Researcher: A tyrosine on a helix of the target, a FaeA/PapI family transcriptional regulator from Enterobacterales, sits ringed by CDR1 and CDR2 side chains of a nanobody.

The target sequence is: MEGCNKGKQDNYSVIIDVIKYKFYCGEQWVSTRQIADAANMTIYQARQYLMSLSDAGVVIRAGGGKGGKVRWSLNY

The starting nanobody is: QVQLVESGGGLVQAGGSLRLSCAASGYSLSTYDMGWFRQAPGKEREGVAAMNKDGSLALYADSVKGRFTISRDKGKNTVYLQMDSLKPEDTATYYCAAFNSDGRDPKPAHWGQGTQVTVSS

Predicted structure:
């Protein structure tokens, strides 16, 4: 059983941990691509989760105006 | 009173290995996310590795991926940093840190005093 010996998190919790740990490594703002890579999901999947987290007030979306890259941080 | 105590630092030749330990006294680490940080002379302190409280997620700075491994032993109330293929640029004071795991506050709750790692070429 894949999750039995690894302590599986849900994808929302994994995304939150990725952002937090990137902050510990000196990156206050994290791109959608960085999150997708670290959480082992597609960029499209990560975007969907991040939009939901943003709607719930858990993450802050910054950048992404015309031509700019979207960045994410925790709302704490 | 809570204390984090690092050990295992020292002088090692390039290509060598060291294992750092961080033992807690005064309370259980089971409720903390744990991280390792380092600071080299003339540089800002940087995060090296972090692990959530149940050990299911670990992340690393790009500069150490594939060479360093964070782990924990909840039975011994200890967190480790296995450092392999060491390079002179890994020379730094290494600190362990404990973070509240609630996801709200990124500031460390507790720091160790640090252990020196020196990698000679």
């Amino acid at each position: 059983m894949e999750g039995c010996n690894k302590g599986k998190q849900d994808n929302y919790s994994v995304i939150i941990d990725v952002i937090k740990y990137k902050f510990y490594c000196g990156e206050q703002w994290v791109s959608t691509r960085q999150i997708a890579d670290a959480a082992n999901m597609t960029i499209y999947q990560a975007r969907q989760y991040l939009m939901s987290l943003s709607d719930a007030g858990v993450v802050i979306r910054a950048g992404g105006g015309k031509g700019g890259k979207v960045r994410w941080s925790l709302n704490y | 009173q809570v204390q984090l105590v690092e050990s295992g630092g020292g002088l090692v030749q390039a290509g060598g290995s060291l294992r750092l330990s961080c033992a807690a006294s005064g309370y259980s680490l089971s409720t903390y996310d744990m991280g390792w940080f380092r600071q080299a002379p003339g540089k800002e302190r940087e995060g090296v590795a972090a692990m959530n409280k149940d050990g299911s997620l670990a992340l690393y700075a790009d500069s150490v991926k594939g060479r360093f491994t964070i782990s924990r032993d909840k039975g011994k109330n200890t967190v480790y940093l296995q450092m392999d293929s060491l390079k002179p640029e890994d020379t730094a004071t290494y600190y362990c840190a404990a973070f509240n795991s609630d996801g709200r506050d990124p500031k460390p709750a507790h720091w160790g005093q640090g252990t020196q790692v020196t990698v000679s070429s």

Modeller: That is the target's Tyr21, flanked by Asp17, Lys20 and Tyr24. Numbering runs sequentially along each chain, with no antibody scheme. All structures and binding effects here are computed, not measured. Each design is compared with the incumbent, the best one so far.

Researcher: Does D33F+A50Y make the binder less effective?

Modeller: Yes, it is predicted to be less effective. The binder's Asp33, in CDR1, forms a salt bridge with the target's Lys20, and both it and Ala50, in CDR2, lie against Tyr21. The variant has no reliable pose. Two added rings may crowd Tyr21, and phenylalanine cannot pair with a charge.

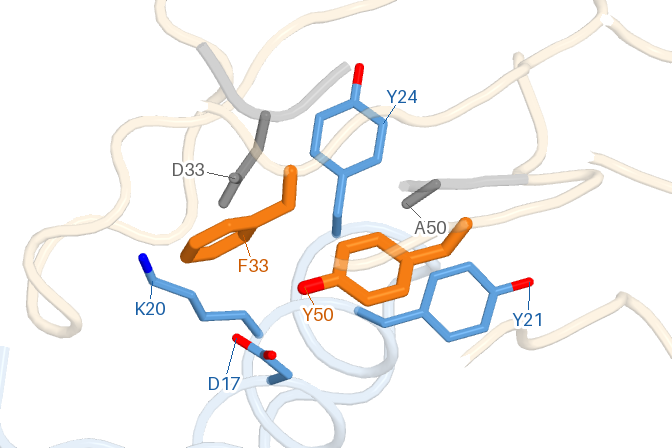
D33F+A50Y near the target's Asp17, Lys20, Tyr21 and Tyr24, with old side chains gray, new ones orange and target residues blue. Each close-up shows one of several predicted models, with close polar atoms joined by dashes; the text follows the consensus of the predictions, so the two can differ.

Researcher: Does D54L+G103Y weaken or strengthen the grip?

Modeller: It strengthens the predicted grip, and this design becomes the incumbent. In CDR3, Gly103 only grazes the target's Lys20, whereas Tyr103 rests on its Ile16, Val58 and Leu74, a hydrophobic patch suited to a ring. In CDR2, Asp54 has no steady partner, while Leu54 meets the target's Gln9. The binder's Asn52 also gains a hydrogen bond to Gln9, and its Leu59 reaches the target's Ala38. Either substitution could account for the gain.

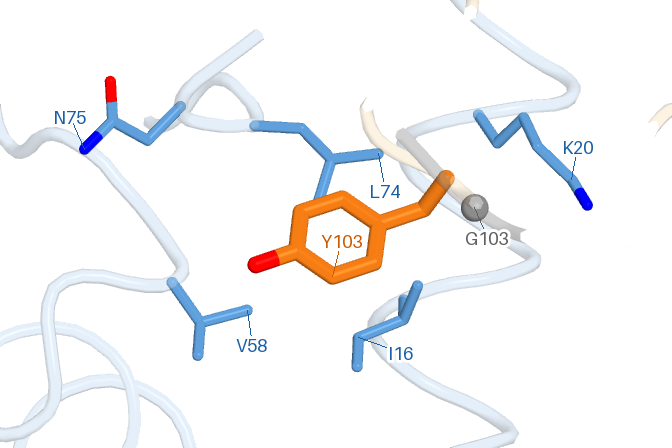
G103Y with the target's Ile16, Lys20, Val58, Leu74 and Asn75.

Researcher: Does D33W+F99L improve binding?

Modeller: No, predicted binding is far worse. In the incumbent, Asp33 pairs with Lys20 and hydrogen-bonds to Tyr21, while Phe99 in CDR3 touches the target's Tyr21 and Tyr24. The variant cannot be placed with confidence. Losing the acid, the aromatic packing or both may be responsible.

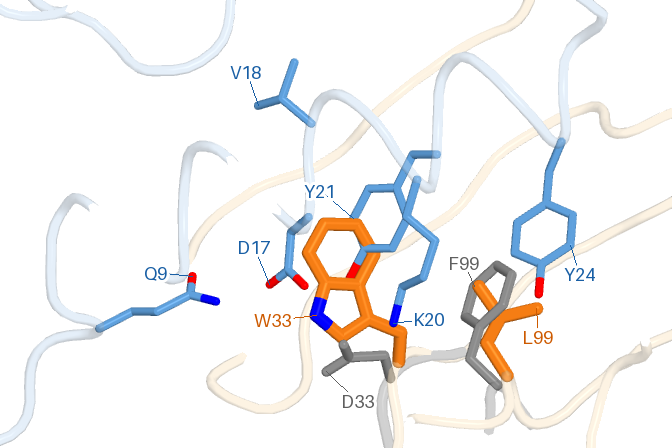
D33W+F99L laid onto the earlier design's pose, near the target's Asp17, Lys20, Tyr21 and Tyr24.

Researcher: What happens to binding with K107W?

Modeller: Predicted binding stays about the same, so the incumbent stands. Lysine and tryptophan at this CDR3 position both merely brush the target's Tyr24, and Leu59 loses its contact with Ala38. A large ring seems to add little when it has so little surface to cover.

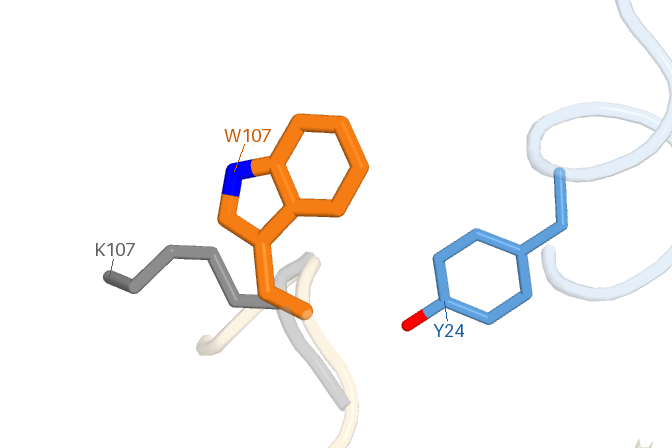
K107W beside the target's Tyr24.

Researcher: Does binding rise after D33K?

Modeller: No, it falls sharply in the prediction, and no dependable pose remains. The binder's Asp33 sits near the like-charged Asp17 of the target, so a lysine might look attractive. But it would replace the salt bridge to Lys20 with repulsion. This lone substitution suggests that Lys20 is the more important neighbour.

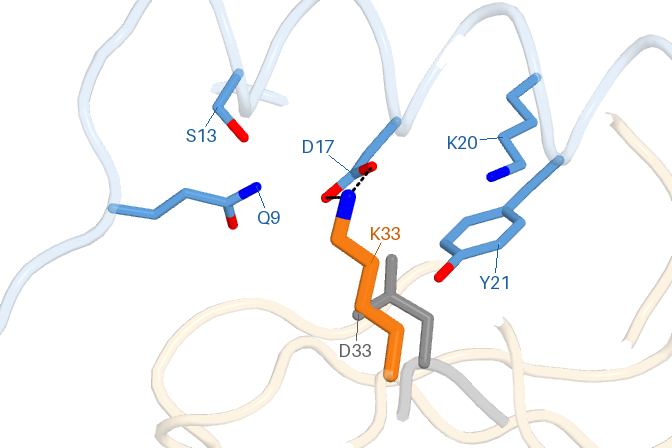
D33K near the target's Asp17, Lys20 and Tyr21.

Researcher: What is the expected effect of N52Y?

Modeller: It is expected to diminish binding greatly. Asn52 in CDR2 hydrogen-bonds to the target's Gln9 and makes a backbone-mediated hydrogen bond with Tyr21. With tyrosine, the pose is uncertain. The spot probably suits a short polar group better than a long, rigid one.

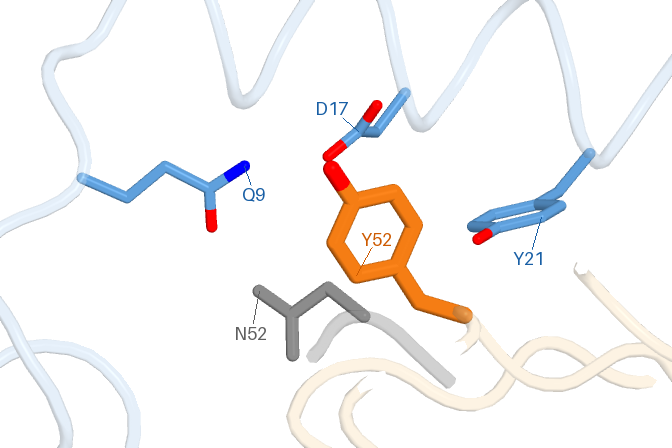
N52Y near the target's Gln9, Asp17 and Tyr21.

Researcher: Is the binder less effective with Y103M+P108M?

Modeller: Yes, much less, by the prediction. Both positions are in CDR3, where Tyr103 covers the hydrophobic patch and Pro108 leans on the target's Tyr24. No convincing complex emerges. Methionine is hydrophobic, but two flexible chains may be poor replacements for rings that hold their shape.

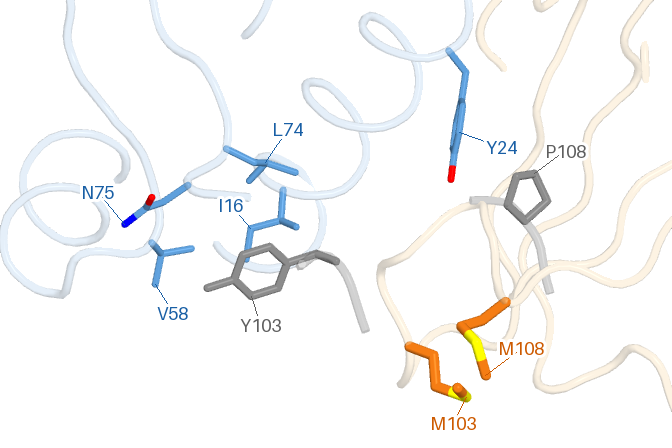
Y103M+P108M laid onto the earlier design's pose, near the target's Ile16, Tyr24, Val58 and Leu74.

Researcher: Is the grip weaker or stronger with R104P+P108V?

Modeller: The modelled grip is far weaker, with no trustworthy pose. The binder's Arg104 only skims the target's Asn75 and Tyr76, while Pro108 supports Tyr24. Adding one proline and removing another could reshape CDR3, which may matter more than those contacts.

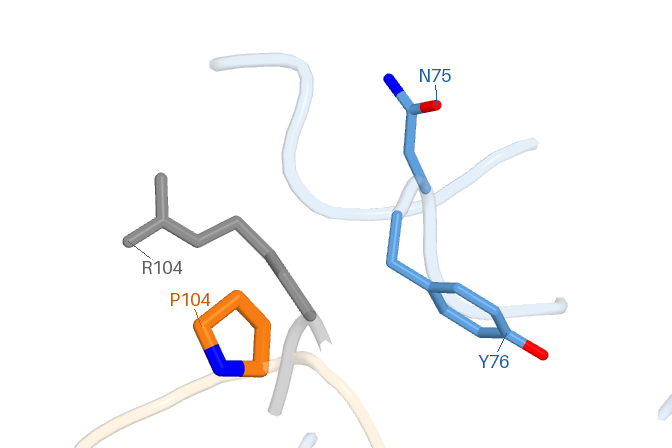
R104P beside the target's Asn75 and Tyr76.

Researcher: Is A50E+F99S an improvement?

Modeller: No, it makes predicted binding much worse. The binder's Ala50 and Phe99 provide nonpolar surface for Tyr21, and Phe99 also for Tyr24. The variant finds no settled position. Burying a glutamate and shrinking a ring to serine could each be costly.

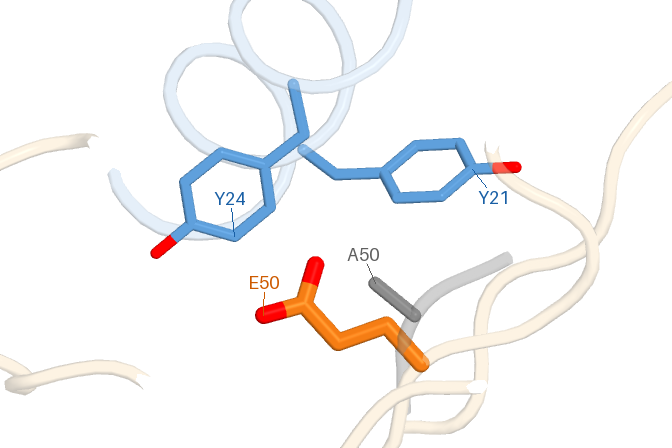
A50E near the target's Tyr21 and Tyr24.

Researcher: Suppose P106G is introduced. What happens?

Modeller: Computed binding decreases steeply, and the pose becomes unreliable. Pro106 in CDR3 nestles against the target's Phe23 and Tyr76, with a backbone hydrogen bond to Tyr24. Glycine keeps a backbone but offers those rings no side chain, so lost hydrophobic contact is a likely cause, perhaps along with a looser loop.

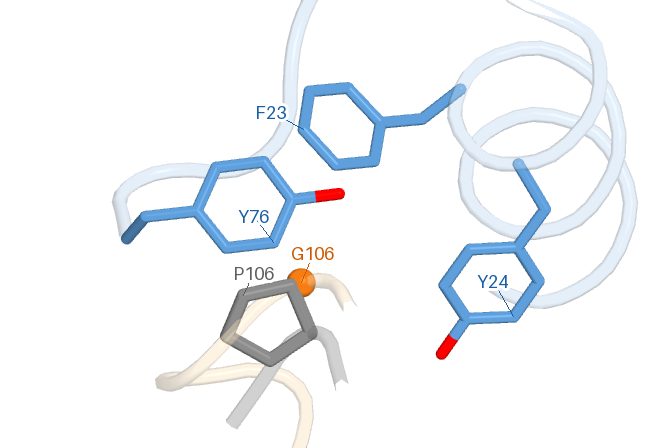
P106G with the target's Phe23, Tyr24 and Tyr76.

Researcher: Does binding go up after L54V+F99Y?

Modeller: No, it is predicted to fall. The shorter Val54 loses leucine's contact with the target's Gln9. Tyr99 meets Tyr21 and Tyr24 just as phenylalanine does, so the visible loss is at position 54, though the added hydroxyl could also carry a cost.

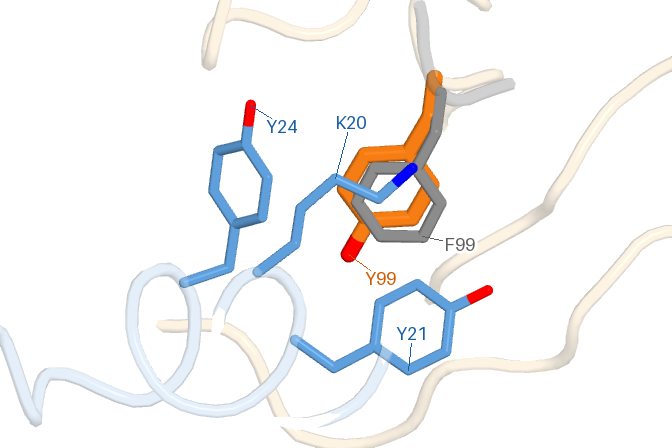
F99Y near the target's Lys20, Tyr21 and Tyr24.

Researcher: What effect is expected from Y103M+K107R?

Modeller: Binding is expected to diminish, and the pose is in doubt. Arginine keeps the charge of the binder's Lys107, which hardly reaches Tyr24. Suspicion therefore falls on removing the Tyr103 ring from Ile16, Val58 and Leu74, although that substitution is not isolated.

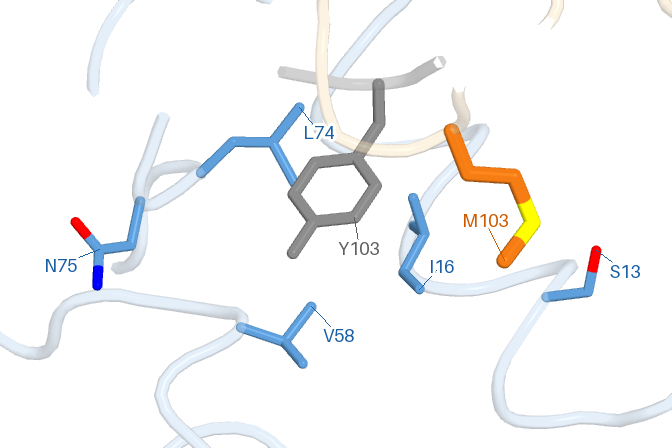
Y103M near the target's Ile16, Val58 and Leu74.

Researcher: Does N52Q leave the binder less effective?

Modeller: Yes, the model finds it less effective. Gln52 keeps the backbone-mediated bond with Tyr21 and lies against the target's Tyr21 and Asp17, but its other hydrogen bond moves from Gln9 to Asp17. More contact is no guarantee of a gain. Together with N52Y, this suggests that asparagine's short reach fits best.

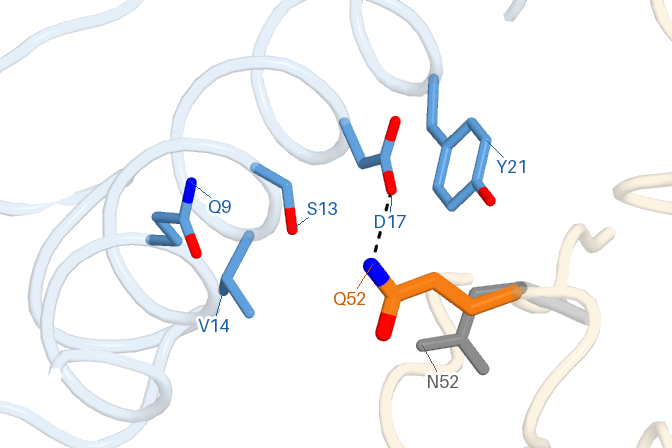
N52Q near the target's Gln9, Asp17 and Tyr21.

Researcher: Does D33V+F99I loosen or tighten the grip?

Modeller: It loosens the predicted grip a great deal, leaving no credible pose. Valine cannot reproduce Asp33's bonds to Lys20 and Tyr21, and isoleucine lacks the flat face that Phe99 offers the target's tyrosines. Hydrophobicity alone seems insufficient for this pair.

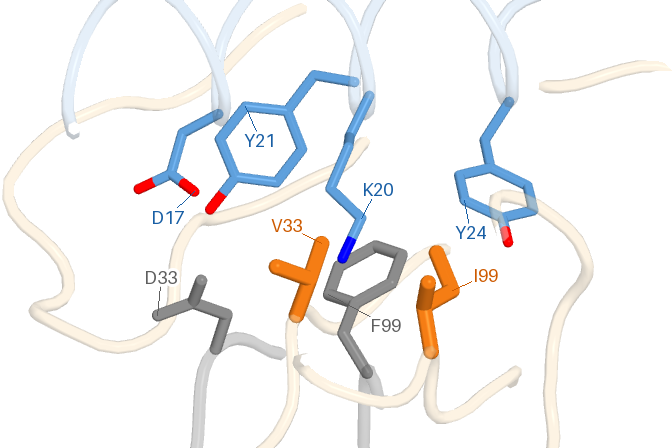
D33V+F99I near the target's Asp17, Lys20, Tyr21 and Tyr24.

Researcher: Does Y103G+K107G improve binding?

Modeller: No, computed binding is far worse, and the placement is unclear. The binder loses Tyr103's cover of the hydrophobic patch and Lys107's faint touch on Tyr24. The starting design also has Gly103, so extra flexibility from a second glycine may contribute.

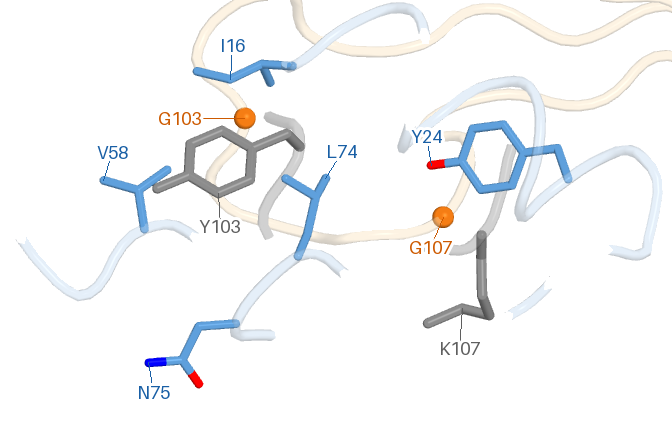
Y103G+K107G near the target's Ile16, Tyr24, Val58 and Leu74.

Researcher: What does S56Y+N100E do to binding?

Modeller: Predicted binding decreases, with no firm pose. Ser56 in CDR2 and Asn100 in CDR3 make only glancing contact with the target's Gln9 and Lys20, respectively. Such light contacts do not explain the loss.

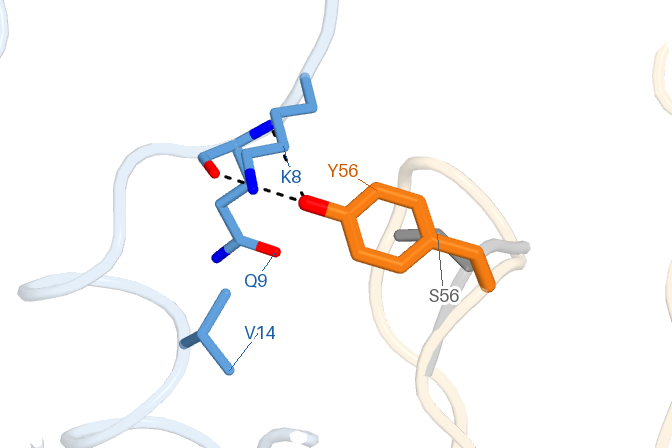
S56Y near the target's Lys8, Gln9 and Val14.

Researcher: Does binding rise with D33E+P106L?

Modeller: Yes, it rises in the prediction, giving a new incumbent. Glu33 keeps the Lys20 salt bridge and Tyr21 hydrogen bond, and its longer chain also lies along Tyr21, though Asp17 is still close. Leu106 retains proline's contacts and adds packing against Lys20 and Tyr24, so proline's rigidity appears dispensable. Elsewhere, Leu54 reaches the target's Gly7 and Leu59 leaves Ala38. Both substitutions seem to extend a chemistry that already fits, but their shares cannot be separated.

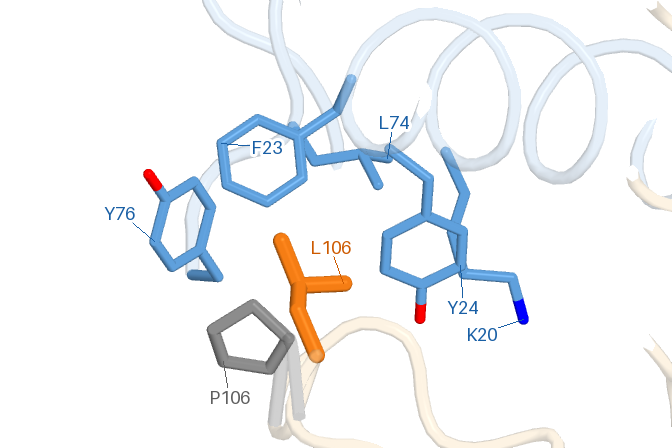
P106L with the target's Lys20, Phe23, Tyr24, Leu74 and Tyr76.

Researcher: What should I expect from F99Y+L106I?

Modeller: Expect diminished binding. Tyr99 still meets Tyr24, and Ile106 keeps all of leucine's partners, so the contacts leave the drop unexplained. F99Y appears in two losing designs, which hints that its hydroxyl is unwelcome, but isoleucine's different branching could matter too.

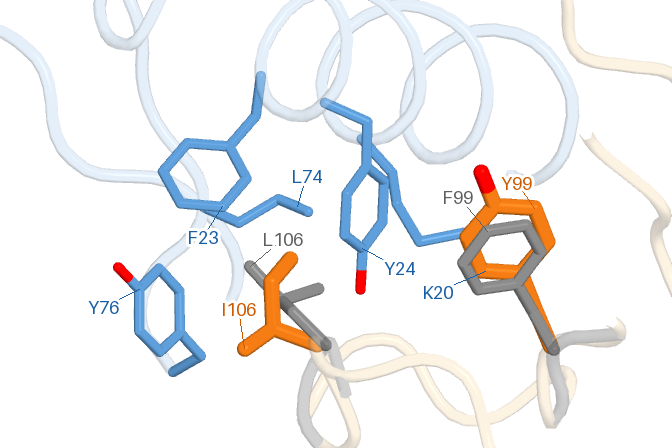
F99Y+L106I near the target's Lys20, Phe23, Tyr24 and Tyr76.

Researcher: Does L59I make the binder less effective?

Modeller: No, it is predicted to be more effective, and it becomes the incumbent. Ile59 in CDR2 touches the same target residues as leucine: Val18, Tyr21 and Lys22. Nearby, the binder's Leu57 gains contact with Asp17, while Leu54 loses Gly7. Branching closer to the backbone may settle CDR2 against the helix, though the contacts alone do not show why.

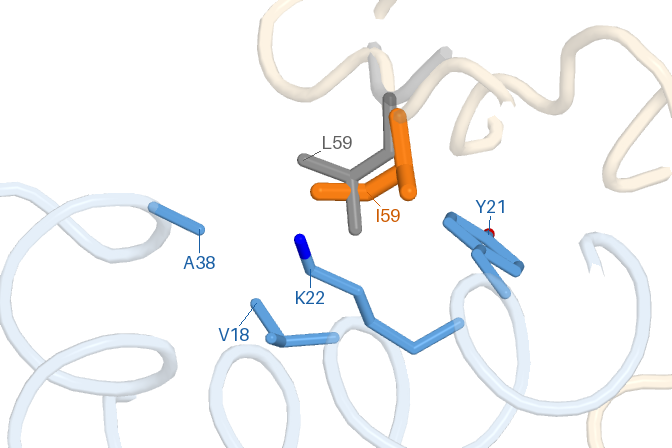
L59I with the target's Val18, Tyr21, Lys22 and Ala38.

Researcher: Which design is best overall?

Modeller: This one, carrying D33E+D54L+L59I+G103Y+P106L. Its predicted binding is far better than at the start, and its interface is modelled with confidence.

Its sequence is: QVQLVESGGGLVQAGGSLRLSCAASGYSLSTYEMGWFRQAPGKEREGVAAMNKLGSLAIYADSVKGRFTISRDKGKNTVYLQMDSLKPEDTATYYCAAFNSDYRDLKPAHWGQGTQVTVSS

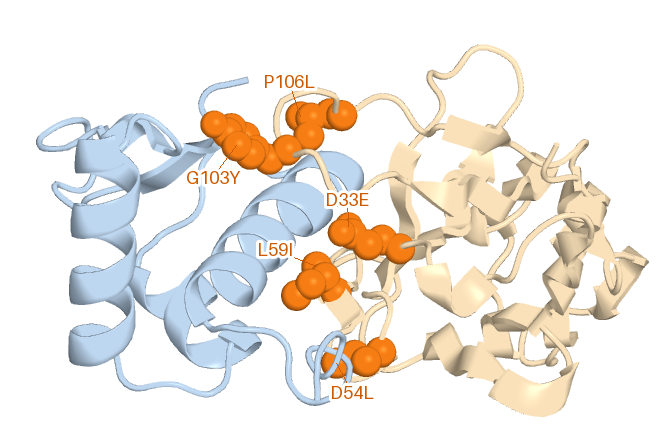
The final complex, with the target pale blue, the binder pale orange and side chains that differ from the start as orange spheres.

Researcher: What does this target want from a binder?

Modeller: The predictions favor a close fit around the target's Tyr21 and Tyr24. At Tyr21, that means an acid at binder position 33 that also pairs with Lys20, a small Ala50, a short polar Asn52, and aliphatic Leu57 and Ile59. Tyr24 is held by Phe99 and the framework's Phe37, with a backbone hydrogen bond from Gly47.

In CDR3, they favor an aromatic ring at 103 over the target's Ile16, Val58 and Leu74, and leucine at 106 against its Lys20, Phe23, Tyr24 and Tyr76. Leu54 adds contact at the edge, finally with the target's Lys8, while tryptophan at 107 brings no gain.

They disfavor a positive charge at 33, larger residues at 52 and glycine at 106. Designs that put a hydrophobic residue at 33, enlarge Ala50, or replace Phe99, Tyr103 or Pro108 also fare worse, though that evidence comes only from paired substitutions.